Reshaping an antibody interface with SpoVG

A lysine on a strand of the bacterial septation protein SpoVG stood out at this binding site, ringed by heavy-chain side chains of an antibody Fv and paired with a glutamate. All structures and binding effects described here were computed, not measured.

Target sequence: MRPKAKKQQQNQERKEVSKMFEVSRIHRIEGNDTLKAFVDIKVADCVLIKGLRVMATKDDTLFVAMPSQKAEDGKYYPTVKPLSKEANQELQDAVLAAYNE

Starting Fv: VH: QVQLVQSGAEVKKPGSSVKVSCKASGGTLRSRIIHWVRQAPGQGLEWMGEINSENGHIDYNQRFKGRVTITADESTSTAYMELSSLRSEDTAVYYCARLYNDPTAQYLDIWGQGTLVTVSS VL: DIVMTQTPLSLSVTPGQPASISCRSSQSHLDSNVDSYVHWYLQKPGQSPQLLIYEDFNLASGVPDRFSGSGSGTDFTLKISRVEAEDVGVYYCMQSGPGYTTFGQGTKLEIK

Predicted complex (target, then binder):
């Protein structure tokens, strides 16, 4: 039984997935209860996505909001969408880790 | 806390019309988009349409084309749904629901209590 | 039009056991563009629907963490890790996008 090997494999997978999403820029916002930062990320070292937001809930829990556009119907539609819960979590983790540093 | 309060139950004859109201009370709506959804007895939820009272945009379920009219009165914070040429299969509970809508998320978070419309011959 | 098909239509579960409800879209949300989302609602007996999961996998405020949503493309799943008596009712998936909203036909959850 190799608990170290399993943990090291999980760390290696996390490292490989973390390179999927790299924060390229953080612009922190002071004095706003809900919007904490604008963030730009690189995806697979191939695509730059600008305008992600670090947001706070009423309970001060941080999350990352995707860029969106307001359409003719008045509704906001995202221009970026993680394709799985796991992809979203990895994006959230990468951005929030960089924000909290 | 905002609530959506709907008009009371109605009994209608086939061929007539019904107009259901949906009033926001207890505060201001953060979104001015109201959806209408109905539910026939023992059946599932069926979307009828939506209105954005801020810009006047309206979308209808094409299944109801020509029979449904959705309107809103901003001065009273009230949305209306009128269904014409009623038939017995229009017997249902009619709900209004507010769309939570900001740049980060969209979902129907506040529902009215429902209005039973009975169409009987 | 997008059709949302739920399976099963009826589910009887022993308290404390898990439950899983599937919802299949007639069109991929990826093919419809990134504007479309799947949401999950519970309608308890005699009540209006209430939101459980929004935008595929986000837990609504006040909903216990034994509820979870997952899926992508055409296949979406609501899971309850441990069913409780208060979970009785009809569960609906809902797809929303530009100019359209469609509900699944519902899944009735009962305690056996």
């Amino acid at each position: 039984m190799r608990p170290k090997a399993k943990k090291q494999q999980q760390n290696q997978e996390r490292k490989e997935v973390s390179k999927m999403f790299e924060v390229s820029r953080i612009h922190r916002i002071e004095g706003n209860d809900t919007l904490k930062a604008f963030v730009d990320i690189k995806v697979a070292d191939c695509v730059l996505i600008k305008g992600l937001r670090v947001m706070a809930t009423k309970d001060d829990t941080l999350f990352v909001a995707m860029p969106s556009q307001k359409a003719e119907d008045g509704k906001y539609y995202p221009t970026v969408k993680p394709l799985s819960k796991e992809a979203n979590q990895e994006l959230q983790d990468a951005v929030l880790a960089a924000y909290n540093e | 806390q905002v609530q959506l309060v709907q008009s009371g139950a109605e009994v209608k004859k086939p061929g007539s019309s019904v107009k259901v109201s949906c009033k926001a009370s207890g505060g201001t709506l953060r979104s001015r988009i109201i959806h209408w959804v109905r539910q026939a007895p023992g059946q599932g939820l069926e979307w009828m349409g939506e209105i954005n009272s801020e810009n006047g945009h309206i979308d209808y379920n094409q299944r109801f084309k020509g029979r449904v009219t959705i309107t809103a009165d901003e001065s009273t914070s009230t949305a209306y749904m009128e269904l014409s040429s009623l038939r017995s299969e229009d017997t249902a509970v009619y709900y209004c629901a507010r769309l939570y809508n900001d740049p980060t998320a969209q979902y129907l978070d506040i529902w009215g209590q429902g209005t039973l419309v009975t169409v009987s011959s | 039009d997008i059709v949302m098909t739920q399976t099963p239509l009826s589910l009887s579960v022993t308290p404390g056991q898990p439950a899983s409800i599937s919802c299949r879209s007639s069109q991929s949300h990826l093919d419809s563009n990134v504007d479309s989302y799947v949401h999950w609602y519970l309608q308890k007996p005699g009540q209006s629907p209430q939101l459980l999961i929004y935008e595929d996998f986000n837990l609504a405020s006040g909903v216990p963490d034994r509820f979870s949503g997952s899926g992508s493309g055409t296949d979406f799943t609501l899971k309850i890790s441990r069913v409780e008596a208060e979970d009785v009712g009809v569960y609906y998936c809902m797809q929303s996008g530009p100019g359209y909203t469609t509900f699944g036909q519902g899944t009735k959850l009962e305690i056996k």

Numbering runs sequentially along each chain rather than by antibody convention, and residues without a heavy-chain or light-chain label belong to the target. That lysine was Lys75. The heavy chain covered its surroundings, while the light chain reached from Tyr77 to Asn88. Each variant was built on the baseline, the best design up to that point.

Variant 1 combined heavy-chain N55R with light-chain L30I and D35N. The old residues had hydrogen-bonded to the Glu72 backbone, touched Leu83 and touched Tyr77, respectively. Predicted binding was essentially unchanged, and the baseline stayed. The arginine bonded to the Ala71 and Glu72 backbones, a gain perhaps offset by nearby positive Lys70 and the loss of both light-chain contacts.

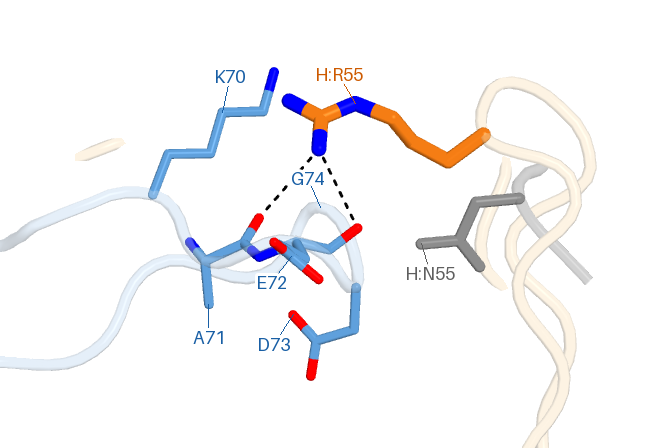
Heavy-chain N55R beside target Lys70 to Gly74, with the old side chain gray, the new one orange and target residues blue. These views use one predicted model apiece and draw its polar contacts as dashes; a bond that most other predictions lack is treated as absent in the text.

Variant 2 made heavy-chain T104I and light-chain V34D and D56Y. The threonine had rested against Met55 and Ala65, while the valine grazed Lys81 and the aspartate formed a salt bridge with it. Predicted binding was reduced. No reliable pose emerged, so blaming the removed charge pair is only a guess.

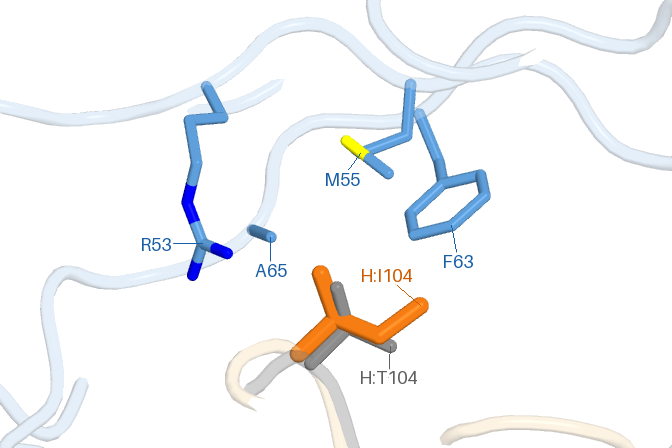
Heavy-chain T104I with target Met55, Phe63 and Ala65.

Variant 3 introduced heavy-chain N55Y at the Glu72 contact, with light-chain G97D and P98V, where glycine had brushed Lys75 and Tyr77 and proline lay against Tyr77. It scored far below the baseline. The complex could not be modelled confidently, leaving the cause open.

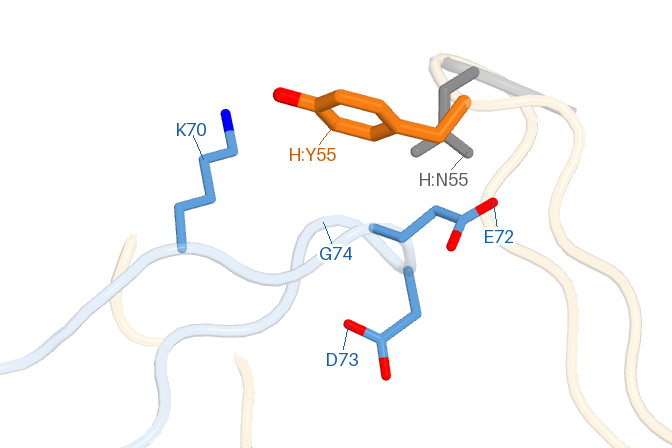
Heavy-chain N55Y, laid onto the earlier design's pose, near target Glu72 and Asp73.

Variant 4 carried heavy-chain A105G and light-chain S36F and F57W. The alanine had lacked a steady contact, the serine's backbone bonded to Lys81, and the phenylalanine met Lys85 and Asn88. Predicted binding was greatly improved, and all three were kept. The tryptophan additionally reached Pro82 and Ser84, the backbone bond survived, and light-chain Asp35 traded Tyr77 for a salt bridge with Lys81. The broader ring plausibly covered the start of the helix better, though its share was not isolated.

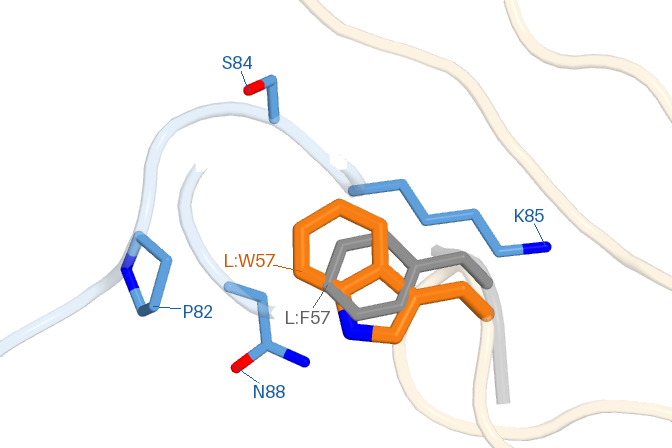
Light-chain F57W with target Pro82, Ser84, Lys85 and Asn88.

Variant 5 joined heavy-chain P103T to light-chain H29P and S96D. The old proline had leaned on Tyr76, the histidine grazed Lys81 and Leu83, and the serine had no steady partner. The set was predicted to be advantageous and became the baseline. Threonine kept the Tyr76 contact and hydrogen-bonded to Arg53 through both backbone and side chain. A small hydroxyl suits arginine's hydrogen-bond donors and may explain the gain, since the light-chain replacements added no contacts.

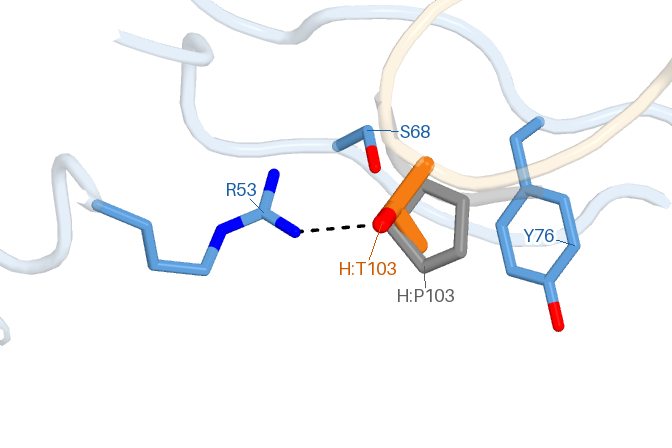
Heavy-chain P103T with target Arg53, Ser68 and Tyr76.

Variant 6 made light-chain Y37N, L59Q and G97L, where only the tyrosine had steady contacts, with Pro78 and Lys81. The replacements were predicted to be tolerated but were not adopted. Asparagine hydrogen-bonded to Lys81, possibly compensating for the lost ring.

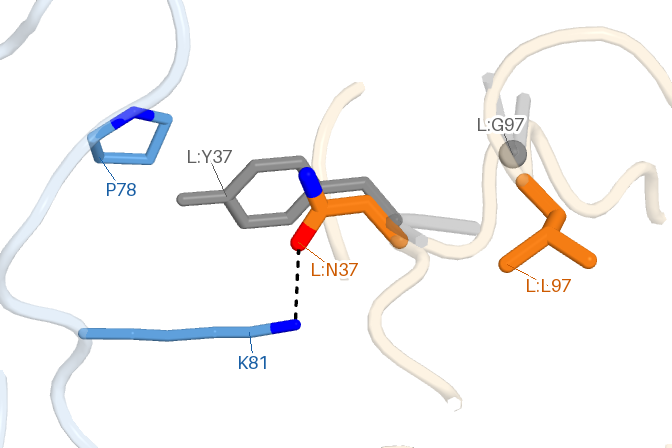
Light-chain Y37N and G97L with target Pro78 and Lys81.

Variant 7 tried light-chain Y37W at that same contact, plus light-chain G97L and heavy-chain G105A at positions without steady partners. It scored above the baseline and replaced it. Tryptophan still met Pro78 and Lys81, perhaps with more surface, while heavy-chain Asn101 gained packing against Tyr76 and lost its bond to Gly74. These contacts did not clearly explain the gain.

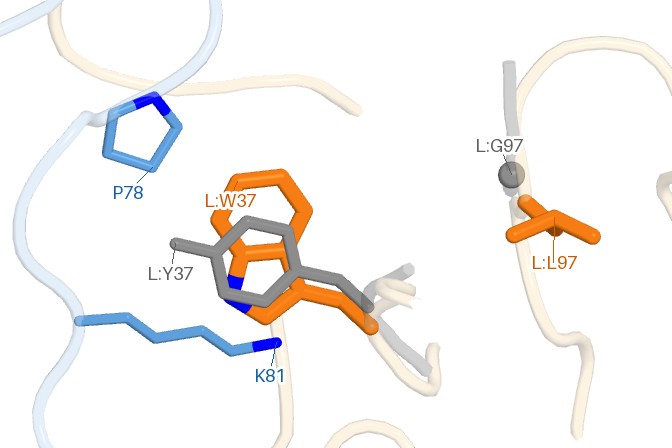
Light-chain Y37W and G97L with target Pro78 and Lys81.

Variant 8 restored starting residues through heavy-chain T103P and light-chain F36S and W37Y, at contacts with Arg53, Tyr76, Pro78 and Lys81. Predicted binding was sharply reduced. Both light-chain positions kept their partners, but proline exchanged the Arg53 bonds for a backbone bond to Ser68, probably a poor trade.

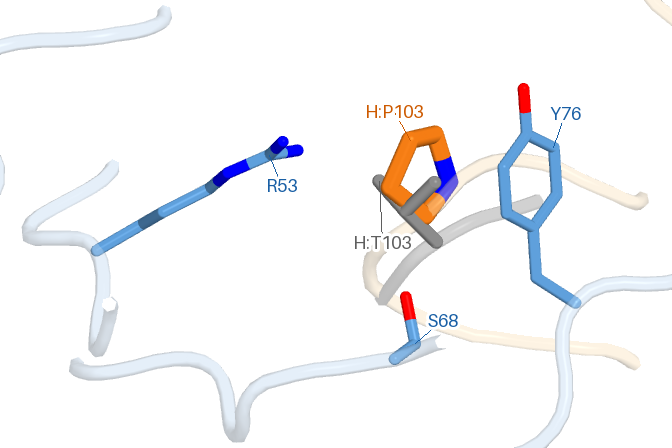
Heavy-chain T103P with target Arg53, Ser68 and Tyr76.

Variant 9 put heavy-chain N55Q at the Glu72 contact, heavy-chain T103W at Arg53 and Tyr76, and light-chain W57S at Ser84, Lys85 and Asn88. This was predicted to be severely damaging. Without a dependable pose, crowding near Arg53 and lost helix packing remained conjectures.

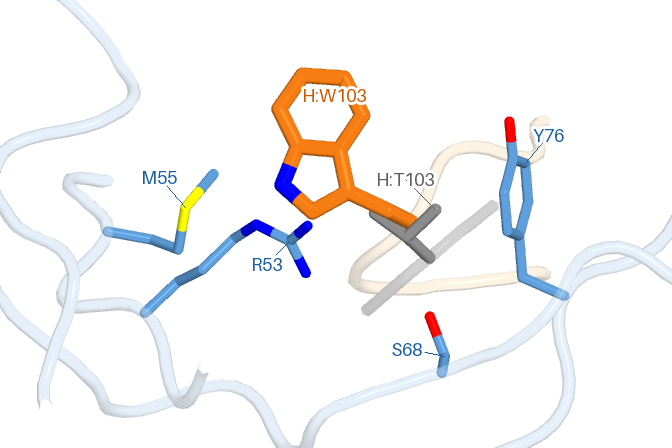
Heavy-chain T103W with target Arg53, Met55 and Tyr76.

Variant 10 combined heavy-chain N101G with light-chain W37Y and W57F. The asparagine had touched Lys75 and Tyr76 and bonded to the latter's backbone, while the tryptophans covered Pro78, Lys81 and the helix start. It scored far below the baseline. Glycine made no steady contact, a likely cost, whereas the smaller rings retained their partners.

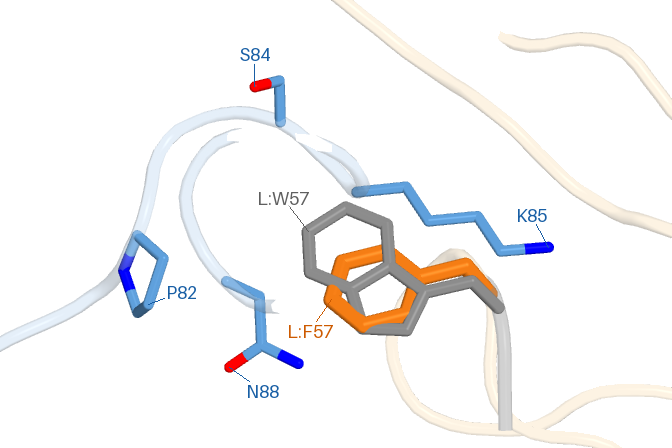
Light-chain W57F with target Ser84, Lys85 and Asn88.

Variant 11 repeated light-chain W37Y and W57F at those patches, now with heavy-chain T103P at the Arg53 contact. Predicted binding was greatly reduced. The rings again held their partners, but the Arg53 bonds vanished. Both that loss and the smaller aromatic surfaces may have contributed.

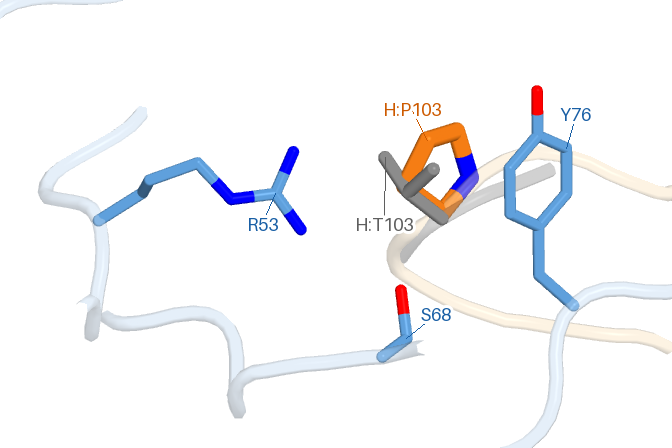
Heavy-chain T103P near target Arg53, Ser68 and Tyr76.

Variant 12 brought heavy-chain T103W and Q106W together with light-chain W57E. The threonine had held Arg53, the glutamine skimmed Lys75 to Tyr77, and the tryptophan covered the helix start. The combination was predicted to be highly damaging. Its placement was too uncertain for contacts to explain why.

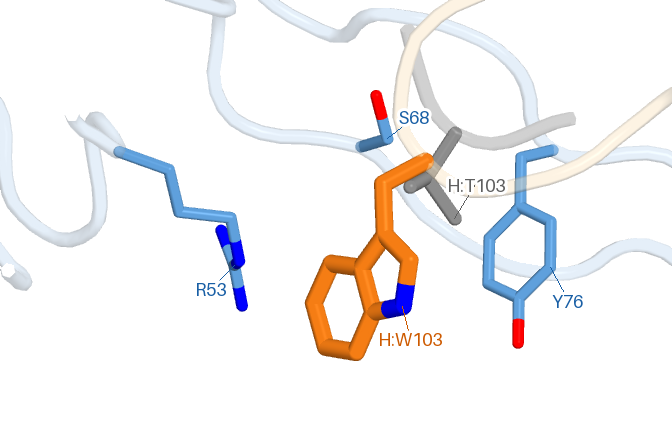
Heavy-chain T103W with target Arg53, Ser68 and Tyr76.

Variant 13 made heavy-chain E54K at a position with no steady partner, heavy-chain T103P at Arg53 and light-chain F36S at Lys81. It scored far below the baseline. Proline kept a backbone bond to Arg53 this time, but the side-chain bond disappeared, as did the bridge from light-chain Asp35 to Lys81. Either loss could have mattered.

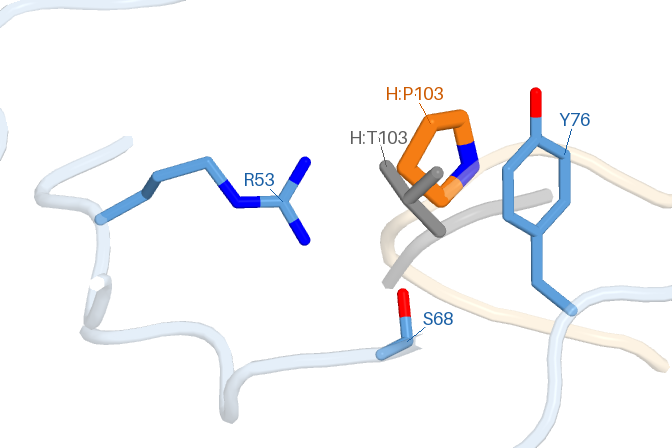
Heavy-chain T103P beside target Arg53, Ser68 and Tyr76.

Variant 14 carried heavy-chain E50R and T103V and light-chain L30I, replacing partners of Lys75, Arg53 and Leu83, respectively. Predicted binding was strongly reduced. Charge reversal removed the Lys75 salt bridge, and isoleucine scarcely reached Leu83. Valine, shaped like threonine but lacking its hydroxyl, lay against Arg53 without bonding. Lost polar pairing was the likely cost.

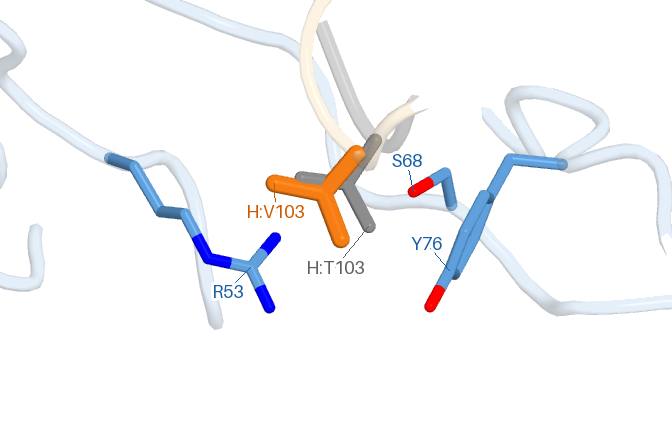
Heavy-chain T103V with target Arg53, Ser68 and Tyr76.

Variant 15 introduced heavy-chain T103E at Arg53, heavy-chain T104S at Phe63 and Ala65, and light-chain P98L at Tyr77. It was predicted to be very damaging. Glutamate touched Arg53 and kept a backbone bond but formed no salt bridge, serine lost Ala65, and leucine lost Tyr77. Opposite charge apparently could not make up for poorer fit.

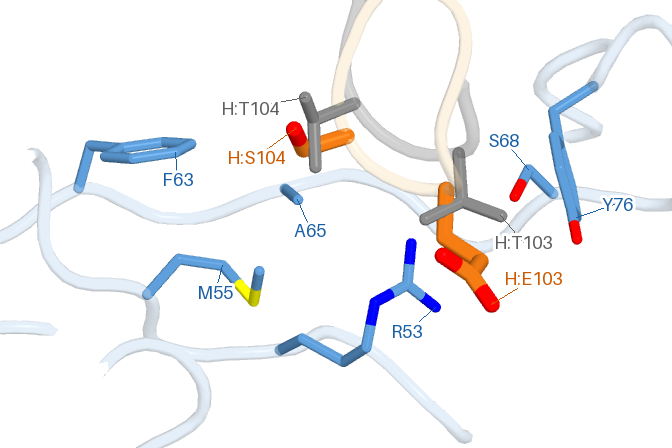
Heavy-chain T103E and T104S with target Arg53, Phe63 and Ala65.

Variant 16 made heavy-chain E50D and light-chain D35S at the Lys75 and Lys81 salt bridges, with heavy-chain T104L at Phe63 and Ala65. It scored far below the baseline. Aspartate preserved the Lys75 bridge, so suspicion fell more on the broken Lys81 bridge and on leucine touching Met55 in place of Ala65.

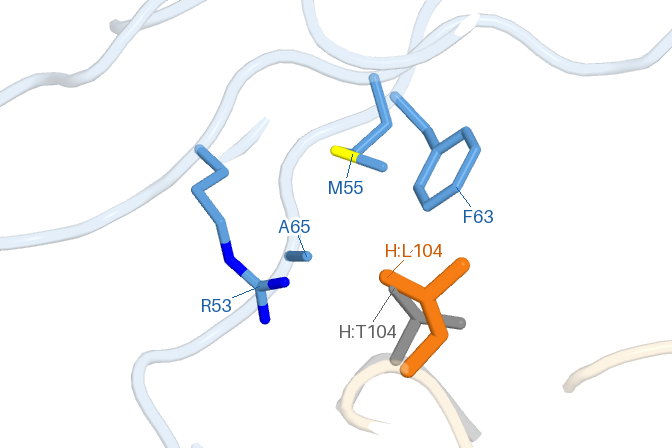
Heavy-chain T104L with target Met55, Phe63 and Ala65.

Variant 17 combined heavy-chain N52D and T103S with light-chain W57D, at contacts with the Asp73 backbone, Arg53 and the helix start. Predicted binding was steeply reduced. Serine retained a side-chain bond to Arg53, but the pose shifted and neither aspartate held a firm contact. The aspartates probably cost a hydrogen-bond donor near acidic Asp73 and the ring packing at the helix.

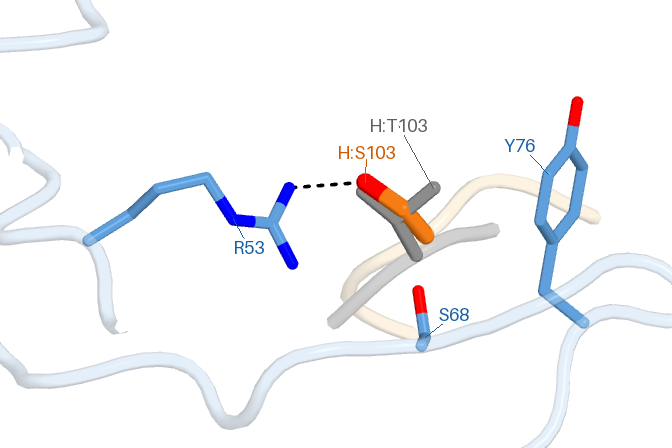
Heavy-chain T103S with target Arg53, Ser68 and Tyr76.

Variant 18 tried heavy-chain I33W and T103I and light-chain P98H, where the old residues met Lys75, Arg53 and Tyr77. The set was predicted to be strongly damaging. Tryptophan kept Lys75 and added Asp73, and histidine kept Tyr77. Isoleucine touched Arg53 without hydrogen bonds, the most visible candidate for the drop.

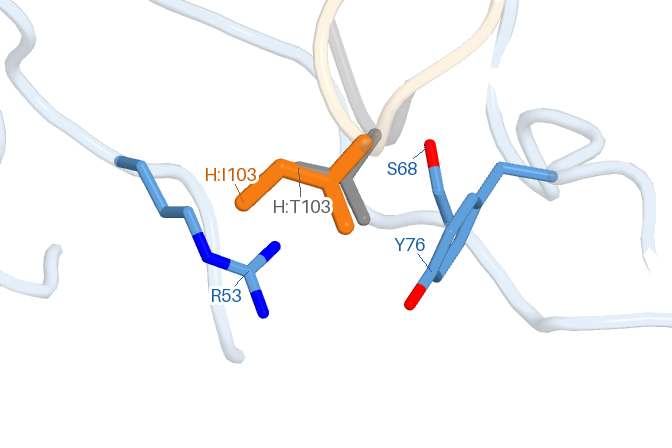
Heavy-chain T103I with target Arg53, Ser68 and Tyr76.

The best design overall was variant 7, which had a confidently modelled interface and predicted binding far above the start. It carried heavy-chain P103T and light-chain H29P, S36F, Y37W, F57W, S96D and G97L.

Final Fv: VH: QVQLVQSGAEVKKPGSSVKVSCKASGGTLRSRIIHWVRQAPGQGLEWMGEINSENGHIDYNQRFKGRVTITADESTSTAYMELSSLRSEDTAVYYCARLYNDTTAQYLDIWGQGTLVTVSS VL: DIVMTQTPLSLSVTPGQPASISCRSSQSPLDSNVDFWVHWYLQKPGQSPQLLIYEDWNLASGVPDRFSGSGSGTDFTLKISRVEAEDVGVYYCMQDLPGYTTFGQGTKLEIK

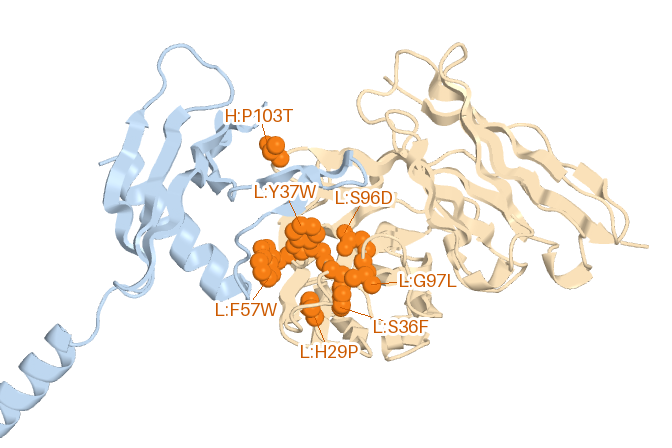
The final complex, with the target pale blue, the binder pale orange and side chains that differ from the start as orange spheres.

The predictions favored a small hydrogen-bonding side chain facing Arg53, namely heavy-chain Thr103, and broad rings at light-chain Trp37, over Pro78 and Lys81, and light-chain Trp57, over Ser84, Lys85 and Asn88. They also favored acidic partners for two lysines, heavy-chain Glu50 for Lys75 and light-chain Asp35 for Lys81. Heavy-chain Asn52, Asn55 and Asn101 supplied amides for exposed target backbone, while compact heavy-chain Thr104 fitted Phe63 and Ala65, and light-chain Pro98 fitted Tyr77.

The predictions disfavored combinations that replaced heavy-chain Thr103, shrank light-chain Trp57, broke those salt bridges or altered the two compact residues. A ring was not always needed beside Lys81, since a variant with light-chain Asn37 matched its tyrosine-bearing baseline. Because replacements always came in threes, each single-position preference remains an inference.